Mutational analysis of a minibinder against a nucleoside 2-deoxyribosyltransferase

The target was nucleoside 2-deoxyribosyltransferase from Candidatus Magasanikbacteria.

Target sequence: MNIQFLASTKGGRELHKTYRDIVSLLETYGTVHGKHLTETSLTVHGETSLSSTAILDREIATLAHADLIVAEVTTPSLGVGYLIAIAVEKKKQVLCFYQGEHTDKLSAIIRGNDAIQLHLYKTREDIQHILETEI

Starting binder sequence: HKGKEEDEEEEEMMQEIAYAMLMMLARIRSLLDEAKEEGDEEKAKIIEKALRELEKKAFAFFDNDGFGLEAAAAQQ

The predicted pose of the binder on its target:
Amino acid sequence: MNIQFLASTKGGRELHKTYRDIVSLLETYGTVHGKHLTETSLTVHGETSLSSTAILDREIATLAHADLIVAEVTTPSLGVGYLIAIAVEKKKQVLCFYQGEHTDKLSAIIRGNDAIQLHLYKTREDIQHILETEI
Amino acid sequence: HKGKEEDEEEEEMMQEIAYAMLMMLARIRSLLDEAKEEGDEEKAKIIEKALRELEKKAFAFFDNDGFGLEAAAAQQ
């Protein structure tokens, strides 16, 4: 099973721990792409839109081969949103995690999309249980 | 105007508009994929050219901080 993990690089240190938790759990189910999002070292963006286009193409190609898309969507990201939208159009299974007790601040387009399996979580154990149920 | 509350509502509205635009781009990309599957190379070239221009404008317009794509680019 090929799994694509998506998350914002601006999630902060506590969310980066959660990204690591999600990736480690996903690795028990298959090969995980996008593990660079768990890195503690971030670099400043300095590239042109043309470089962004080439990177987008690479991410879309990886996503096209994935059997499952897993996204952590607590921190908004346009790139993550675009890749989720592409995954939905390709009819991939999309599983989204949002930290907290309610999704009032999450985009209504994501909340209202029946093709997305959206779950709230607080702990690693919540994530583990959701994965056991949905995968 | 209530200041902080109105700033949050405006930010949420702009995010909703951005996601709506990205959903439209994803649909256009699906049309590109369909043209390629049909073997219609002329149609695929037209759609791909339009998609490239729209993607460039969308990312330049929305300030793409926080994209996983940008983090990957910066590591090169």
């Amino acid at each position: 099973m090929n799994i694509q993990f998506l998350a914002s690089t601006k999630g902060g240190r506590e969310l980066h721990k959660t990204y690591r938790d999600i990736v480690s759990l996903l690795e028990t189910y298959g090969t995980v792409h996008g593990k660079h999002l768990t890195e503690t070292s971030l670099t400043v963006h300095g590239e042109t839109s043309l470089s962004s286009t080439a990177i987008l193409d690479r991410e879309i190609a990886t996503l096209a081969h994935a059997d499952l898309i897993v996204a952590e969507v607590t921190t908004p990201s346009l790139g993550v949103g675009y890749l989720i939208a592409i995954a939905v159009e390709k009819k991939k299974q999309v599983l989204c995690f949002y930290q907290g007790e309610h999704t009032d601040k999450l985009s209504a387009i994501i909340r209202g999309n029946d093709a997305i399996q959206l779950h709230l979580y607080k702990t690693r154990e919540d994530i583990q249980h959701i994965l056991e149920t949905e995968i | 105007h209530k200041g902080k509350e109105e700033d949050e509502e405006e930010e949420e509205m702009m995010q909703e508009i951005a996601y709506a635009m990205l959903m439209m781009l994803a649909r256009i990309r699906s049309l590109l994929d369909e043209a390629k599957e049909e073997g219609d190379e002329e149609k695929a070239k037209i759609i791909e050219k339009a998609l490239r221009e729209l993607e460039k404008k969308a990312f330049a317009f929305f300030d793409n901080d926080g994209f996983g794509l940008e983090a990957a680019a910066a590591q090169q």

All structures and outcomes described here were computed predictions, and none was measured in an assay.

With Arg27Leu + Glu55Leu + Phe67Tyr, the binder's predicted association with the target deteriorated. In the starting design, Arg27 on binder helix 1 formed a salt bridge with target Glu89, Glu55 on helix 2 hydrogen-bonded to target Tyr82, and Phe67 in the C-terminal loop lay against target Ser77 and Gly79. Leucine can make neither polar interaction, a plausible cost, but the variant could not be placed reliably on the target.

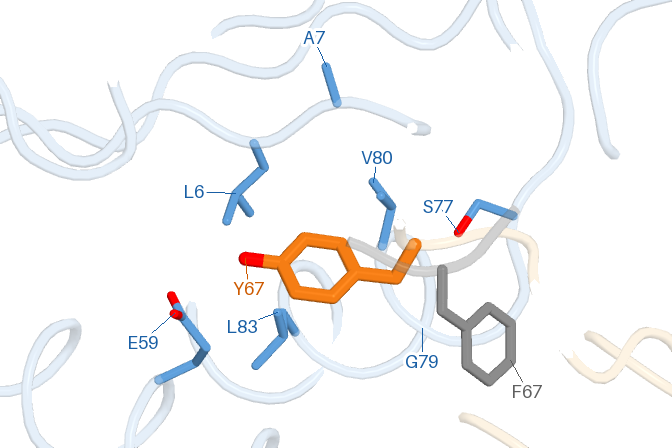
Phe67Tyr near target Ser77, Gly79 and Val80, with the old side chain gray, the new one orange and target residues blue. Dashes in these pictures mark polar contacts in a single prediction; a bond that most other predictions lack is treated as absent in the text.

Gln15Leu + Ala20Leu + Leu69Val made no clear difference to predicted complex formation. On helix 1, Leu15 kept the contact with target Pro76 and added Leu78, while Leu20 rested more firmly on target Ile109. The shorter Val69 lost target Ile55 and Leu56, so hydrophobic gains and losses may have cancelled.

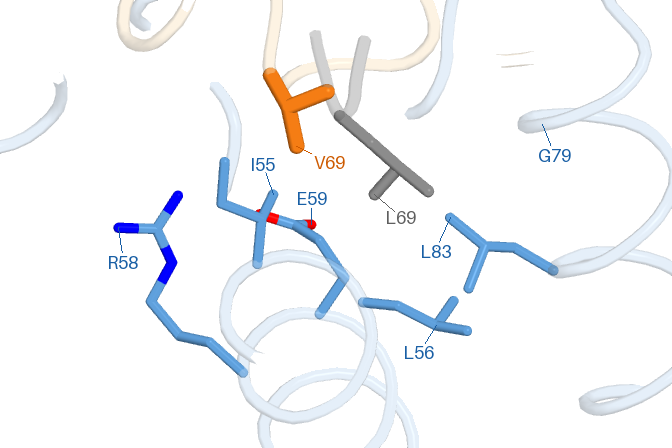
Leu69Val near target Ile55 and Leu56.

Phe67Met left the binder about as sticky toward the target in the model. The methionine gave up target Ser77 and Gly79 and only grazed Ile55, while a shift brought binder Ala18 against target Leu78. The aromatic ring appeared dispensable at this stage.

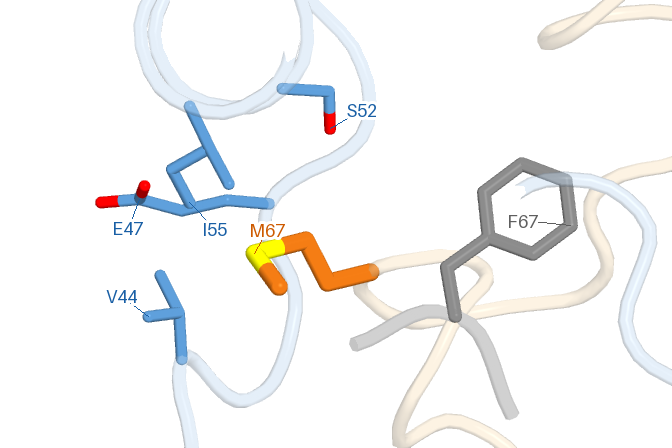
Phe67Met near target Ser52 and Ile55, with the old binder laid onto the new pose.

With Glu16Ala, predicted association held. Glu16 on helix 1 had hydrogen-bonded to target Ser107 and the backbone of Ala108, whereas alanine made no lasting contact. A new salt bridge between binder Arg29 and target Asp57 may have compensated. The starting design remained the running best.

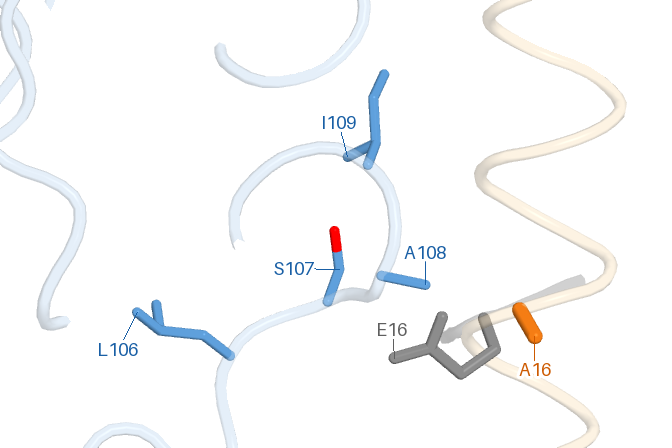
Glu16Ala near target Ser107 and Ala108.

Met23Phe produced a gain in predicted complex formation and became the running best. The helix 1 methionine had touched target Ala85 and Ile109, and phenylalanine kept both and reached Ile110. The broad, rigid ring probably filled this hydrophobic patch better, although a salt bridge also appeared between binder Glu12 and target Lys105.

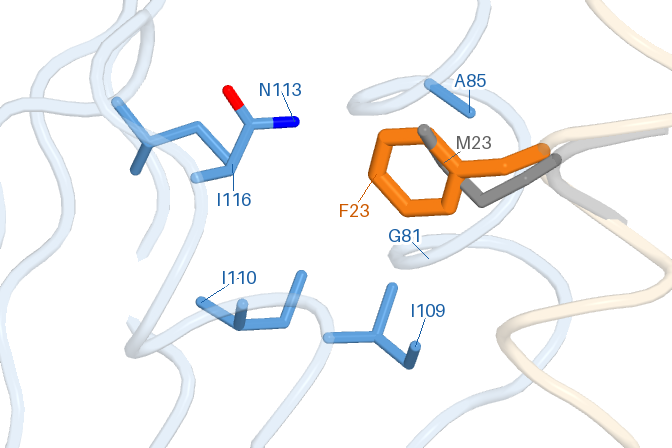
Met23Phe near target Ala85, Ile109 and Ile110.

Phe23Ile + Asp65Leu + Leu69Lys rendered the binder less sticky in the model. Ile23 retained only target Ile109, Leu65 at the end of helix 2 lost the aspartate's contact with target Lys10, and Lys69 merely brushed target His45. Poorer filling at position 23 fitted the previous result, but was not tested alone.

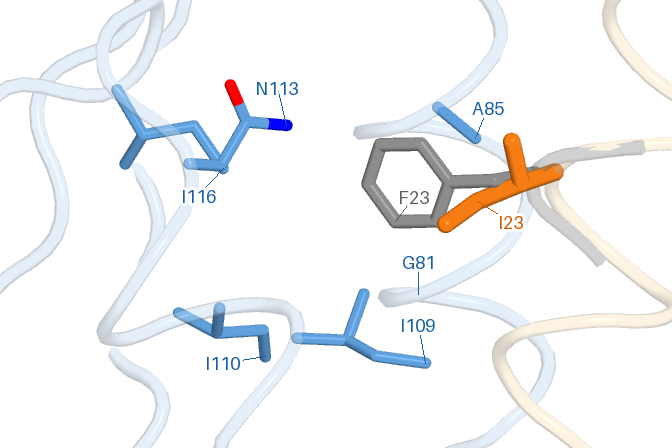
Phe23Ile near target Ala85, Ile109 and Ile110.

With Arg27Gln + Glu55Arg + Asp65Gln, predicted association weakened. Neutral Gln27 lost the salt bridge to target Glu89, and Gln65 left target Lys10. Arg55 gave up the hydrogen bond to target Tyr82 and paired with target Asp57, which lost its bridge to binder Arg52. The new charge pair therefore seemed only to replace an existing one.

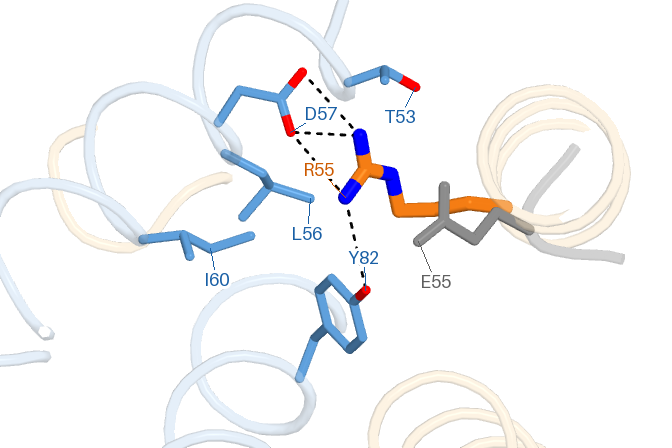
Glu55Arg near target Asp57 and Tyr82.

Glu16Asp + Leu69Thr + Glu70Asp improved predicted complex formation, and all three mutations were carried forward. Asp16 kept hydrogen bonds to target Ser107 and Ala108, and Thr69 lightly touched target Lys10. Whereas Glu70 had only skimmed target His45, Asp70 hydrogen-bonded to target Ser8, Thr9 and the backbone of Thr9 and Lys10. A short carboxylate suits a loop offering hydroxyl and amide donors, making Asp70 a likely, though unproven, contributor.

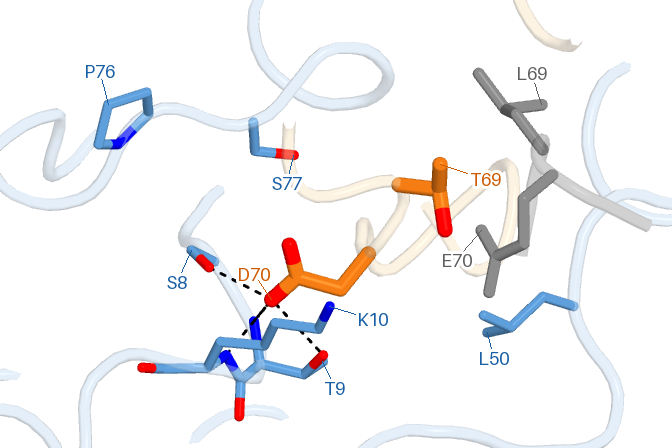
Glu70Asp + Leu69Thr near target Ser8, Thr9 and Lys10, with the old binder laid onto the new pose.

Asp16Tyr + Ala72Ile + Gln76His made the binder less sticky in the prediction. Tyr16 traded the aspartate's hydrogen bonds for packing against target Ala108 and Ile109. In the loop, Ile72 lost the alanine's faint contacts, and position 76 stayed unengaged. Binder Asp70 also lost a hydrogen bond to target Thr9. Since alanine had been tolerated at position 16, lost hydrogen bonds there seemed an incomplete explanation.

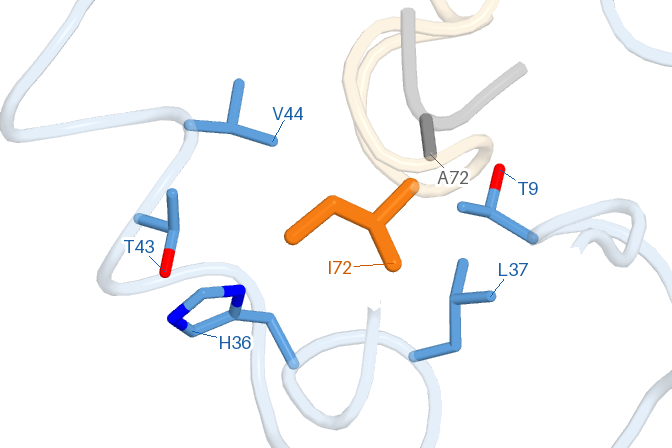
Ala72Ile near target Thr9, His36 and Leu37.

With Leu22Ala, predicted association strengthened, giving a new running best. The helix 1 leucine had lain against target Leu78, Gly81 and Tyr82, and alanine kept only the latter two. The binder shifted, its Glu8 forming a salt bridge with target Lys105 and its Gln15 reaching target Leu106. A smaller side chain may have let the helix settle more favorably.

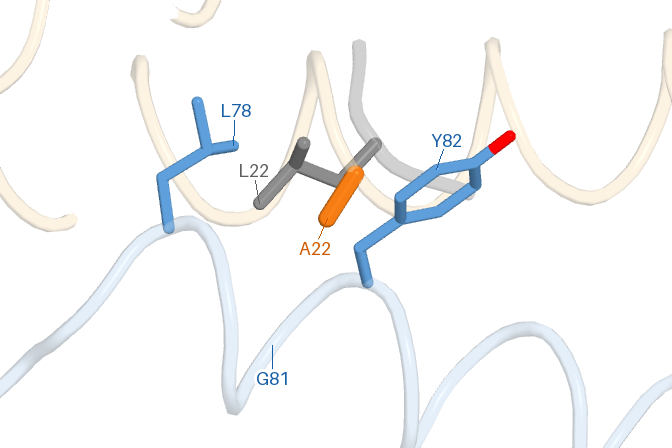
Leu22Ala near target Leu78, Gly81 and Tyr82.

Glu12Leu + Gly68Pro + Ala72Val brought a gain in predicted complex formation and was carried forward. All three positions had made only glancing contacts. Leu12 on helix 1 now packed against target Lys105 and Leu106, and Val72 against target Leu6 and Leu37. Pro68 met target Lys10 and Ser77 and formed a backbone hydrogen bond with Leu78. Added nonpolar contact and a stiffer loop may both have helped.

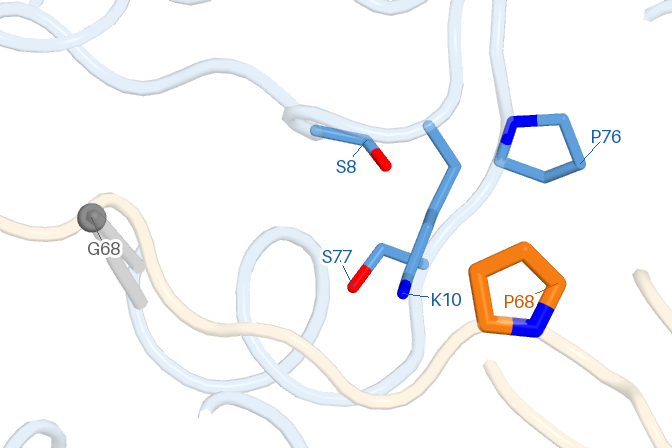
Gly68Pro near target Lys10 and Ser77, with the old binder laid onto the new pose.

Lys2Asn + Ala71Gly + Gln75Asn left the modelled binder no more or less sticky. Position 2 stayed clear of the target, Gly71 lost the alanine's packing on target Gly79, and Asn75 lost the glutamine's contacts with target His36 and Thr40. New hydrogen bonds from binder Asp16 and Asp70 may have offset these losses.

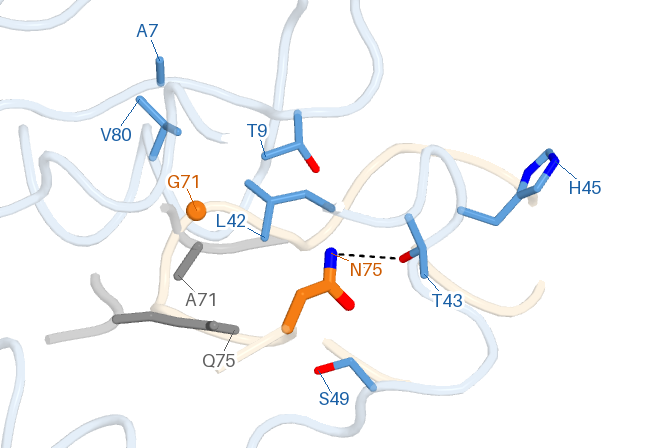
Gln75Asn + Ala71Gly near target Ala7, Thr43 and Val80, with the old binder laid onto the new pose.

With Ala71Gly alone, predicted association held. Packing on target Gly79 gave way to light contacts, while neighboring binder Asp70 gained backbone hydrogen bonds with target Gly79 and Val80. Closer backbone approach may have made up for the missing methyl group.

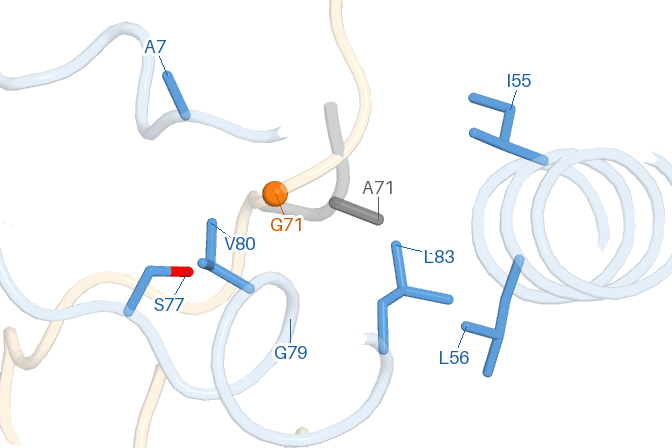
Ala71Gly near target Gly79, Val80 and Leu83.

Glu42Lys had no clear consequence for predicted complex formation. Neither residue at this helix 2 position engaged the target, which probably explained why charge reversal was tolerated.

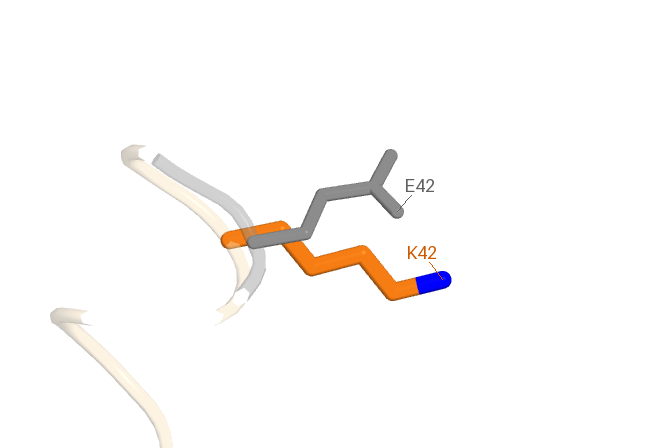
Glu42Lys, with no target residue close enough to be drawn.

Arg27Asn + Asp70Gly + Gln76Asp rendered the binder less sticky in the model. Asn27 lost the salt bridge to target Glu89, and Gly70 exchanged the aspartate's network around target Ser8 and Thr9 for a backbone hydrogen bond to His36. Position 76 remained unengaged. Binder Pro68 and Thr69 also lost their backbone bonds to the target, suggesting that Asp70 had helped anchor the loop.

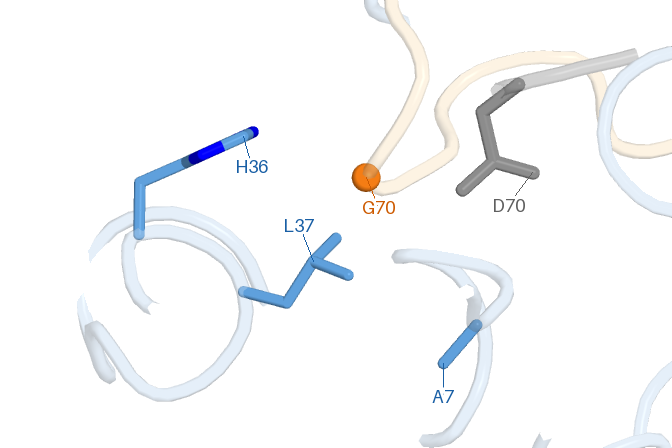
Asp70Gly near target Ala7, His36 and Leu37.

With the reversion Ala22Leu, predicted association deteriorated. Leucine regained target Leu78, but packing was lost between binder Glu8, Gln15 and Tyr19 and target Lys105, Leu106 and Pro76, respectively. This supported the inference that bulk here hindered the seating of helix 1.

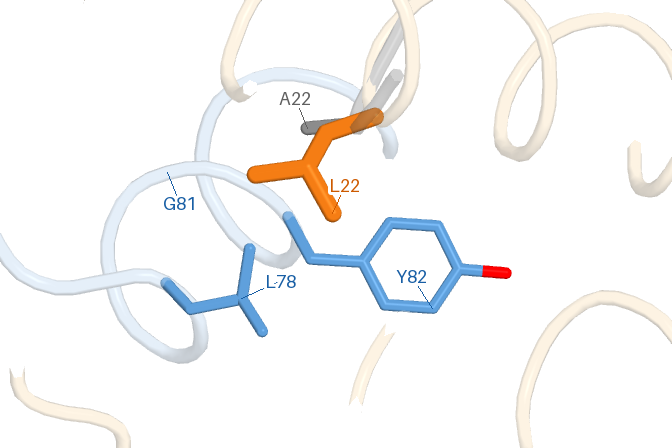
Ala22Leu near target Leu78, Gly81 and Tyr82.

The best design overall carried Glu12Leu + Glu16Asp + Leu22Ala + Met23Phe + Gly68Pro + Leu69Thr + Glu70Asp + Ala72Val. It was predicted to bind far better than the starting design, with a confidently modelled interface.

Final binder sequence: HKGKEEDEEEELMMQDIAYAMAFMLARIRSLLDEAKEEGDEEKAKIIEKALRELEKKAFAFFDNDGFPTDAVAAQQ

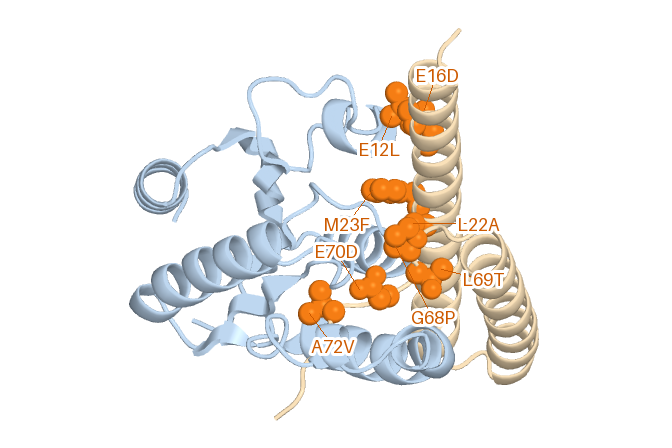
The final complex, with the target pale blue, the binder pale orange and side chains that differ from the start as orange spheres.

Overall, the predictions favored a binder helix laid across the target surface from Gly81 to Glu89 and around Ile109. Single mutations supported a small residue at binder position 22, facing target Gly81 and Tyr82, and an aromatic ring at 23, facing target Ala85 and Ile109. Binder Tyr19, Ala26, Phe59 and Phe62 completed this largely hydrophobic core but were never varied. At its edges, the favored designs kept Arg27 paired with target Glu89 and Glu55 bonded to target Tyr82. Every variant replacing either fared worse, though always alongside other mutations.

On evidence from combined mutations, the predictions also favored leucine at binder position 12 and, in the loop, proline at 68, valine at 72 and aspartate at 70 against target Ser8 to Lys10. Binder positions 16, 42, 67 and 71 each tolerated a substitution. The changes to avoid were leucine at 22 and, less certainly, isoleucine at 23 or removal of the charges at 27 and 70.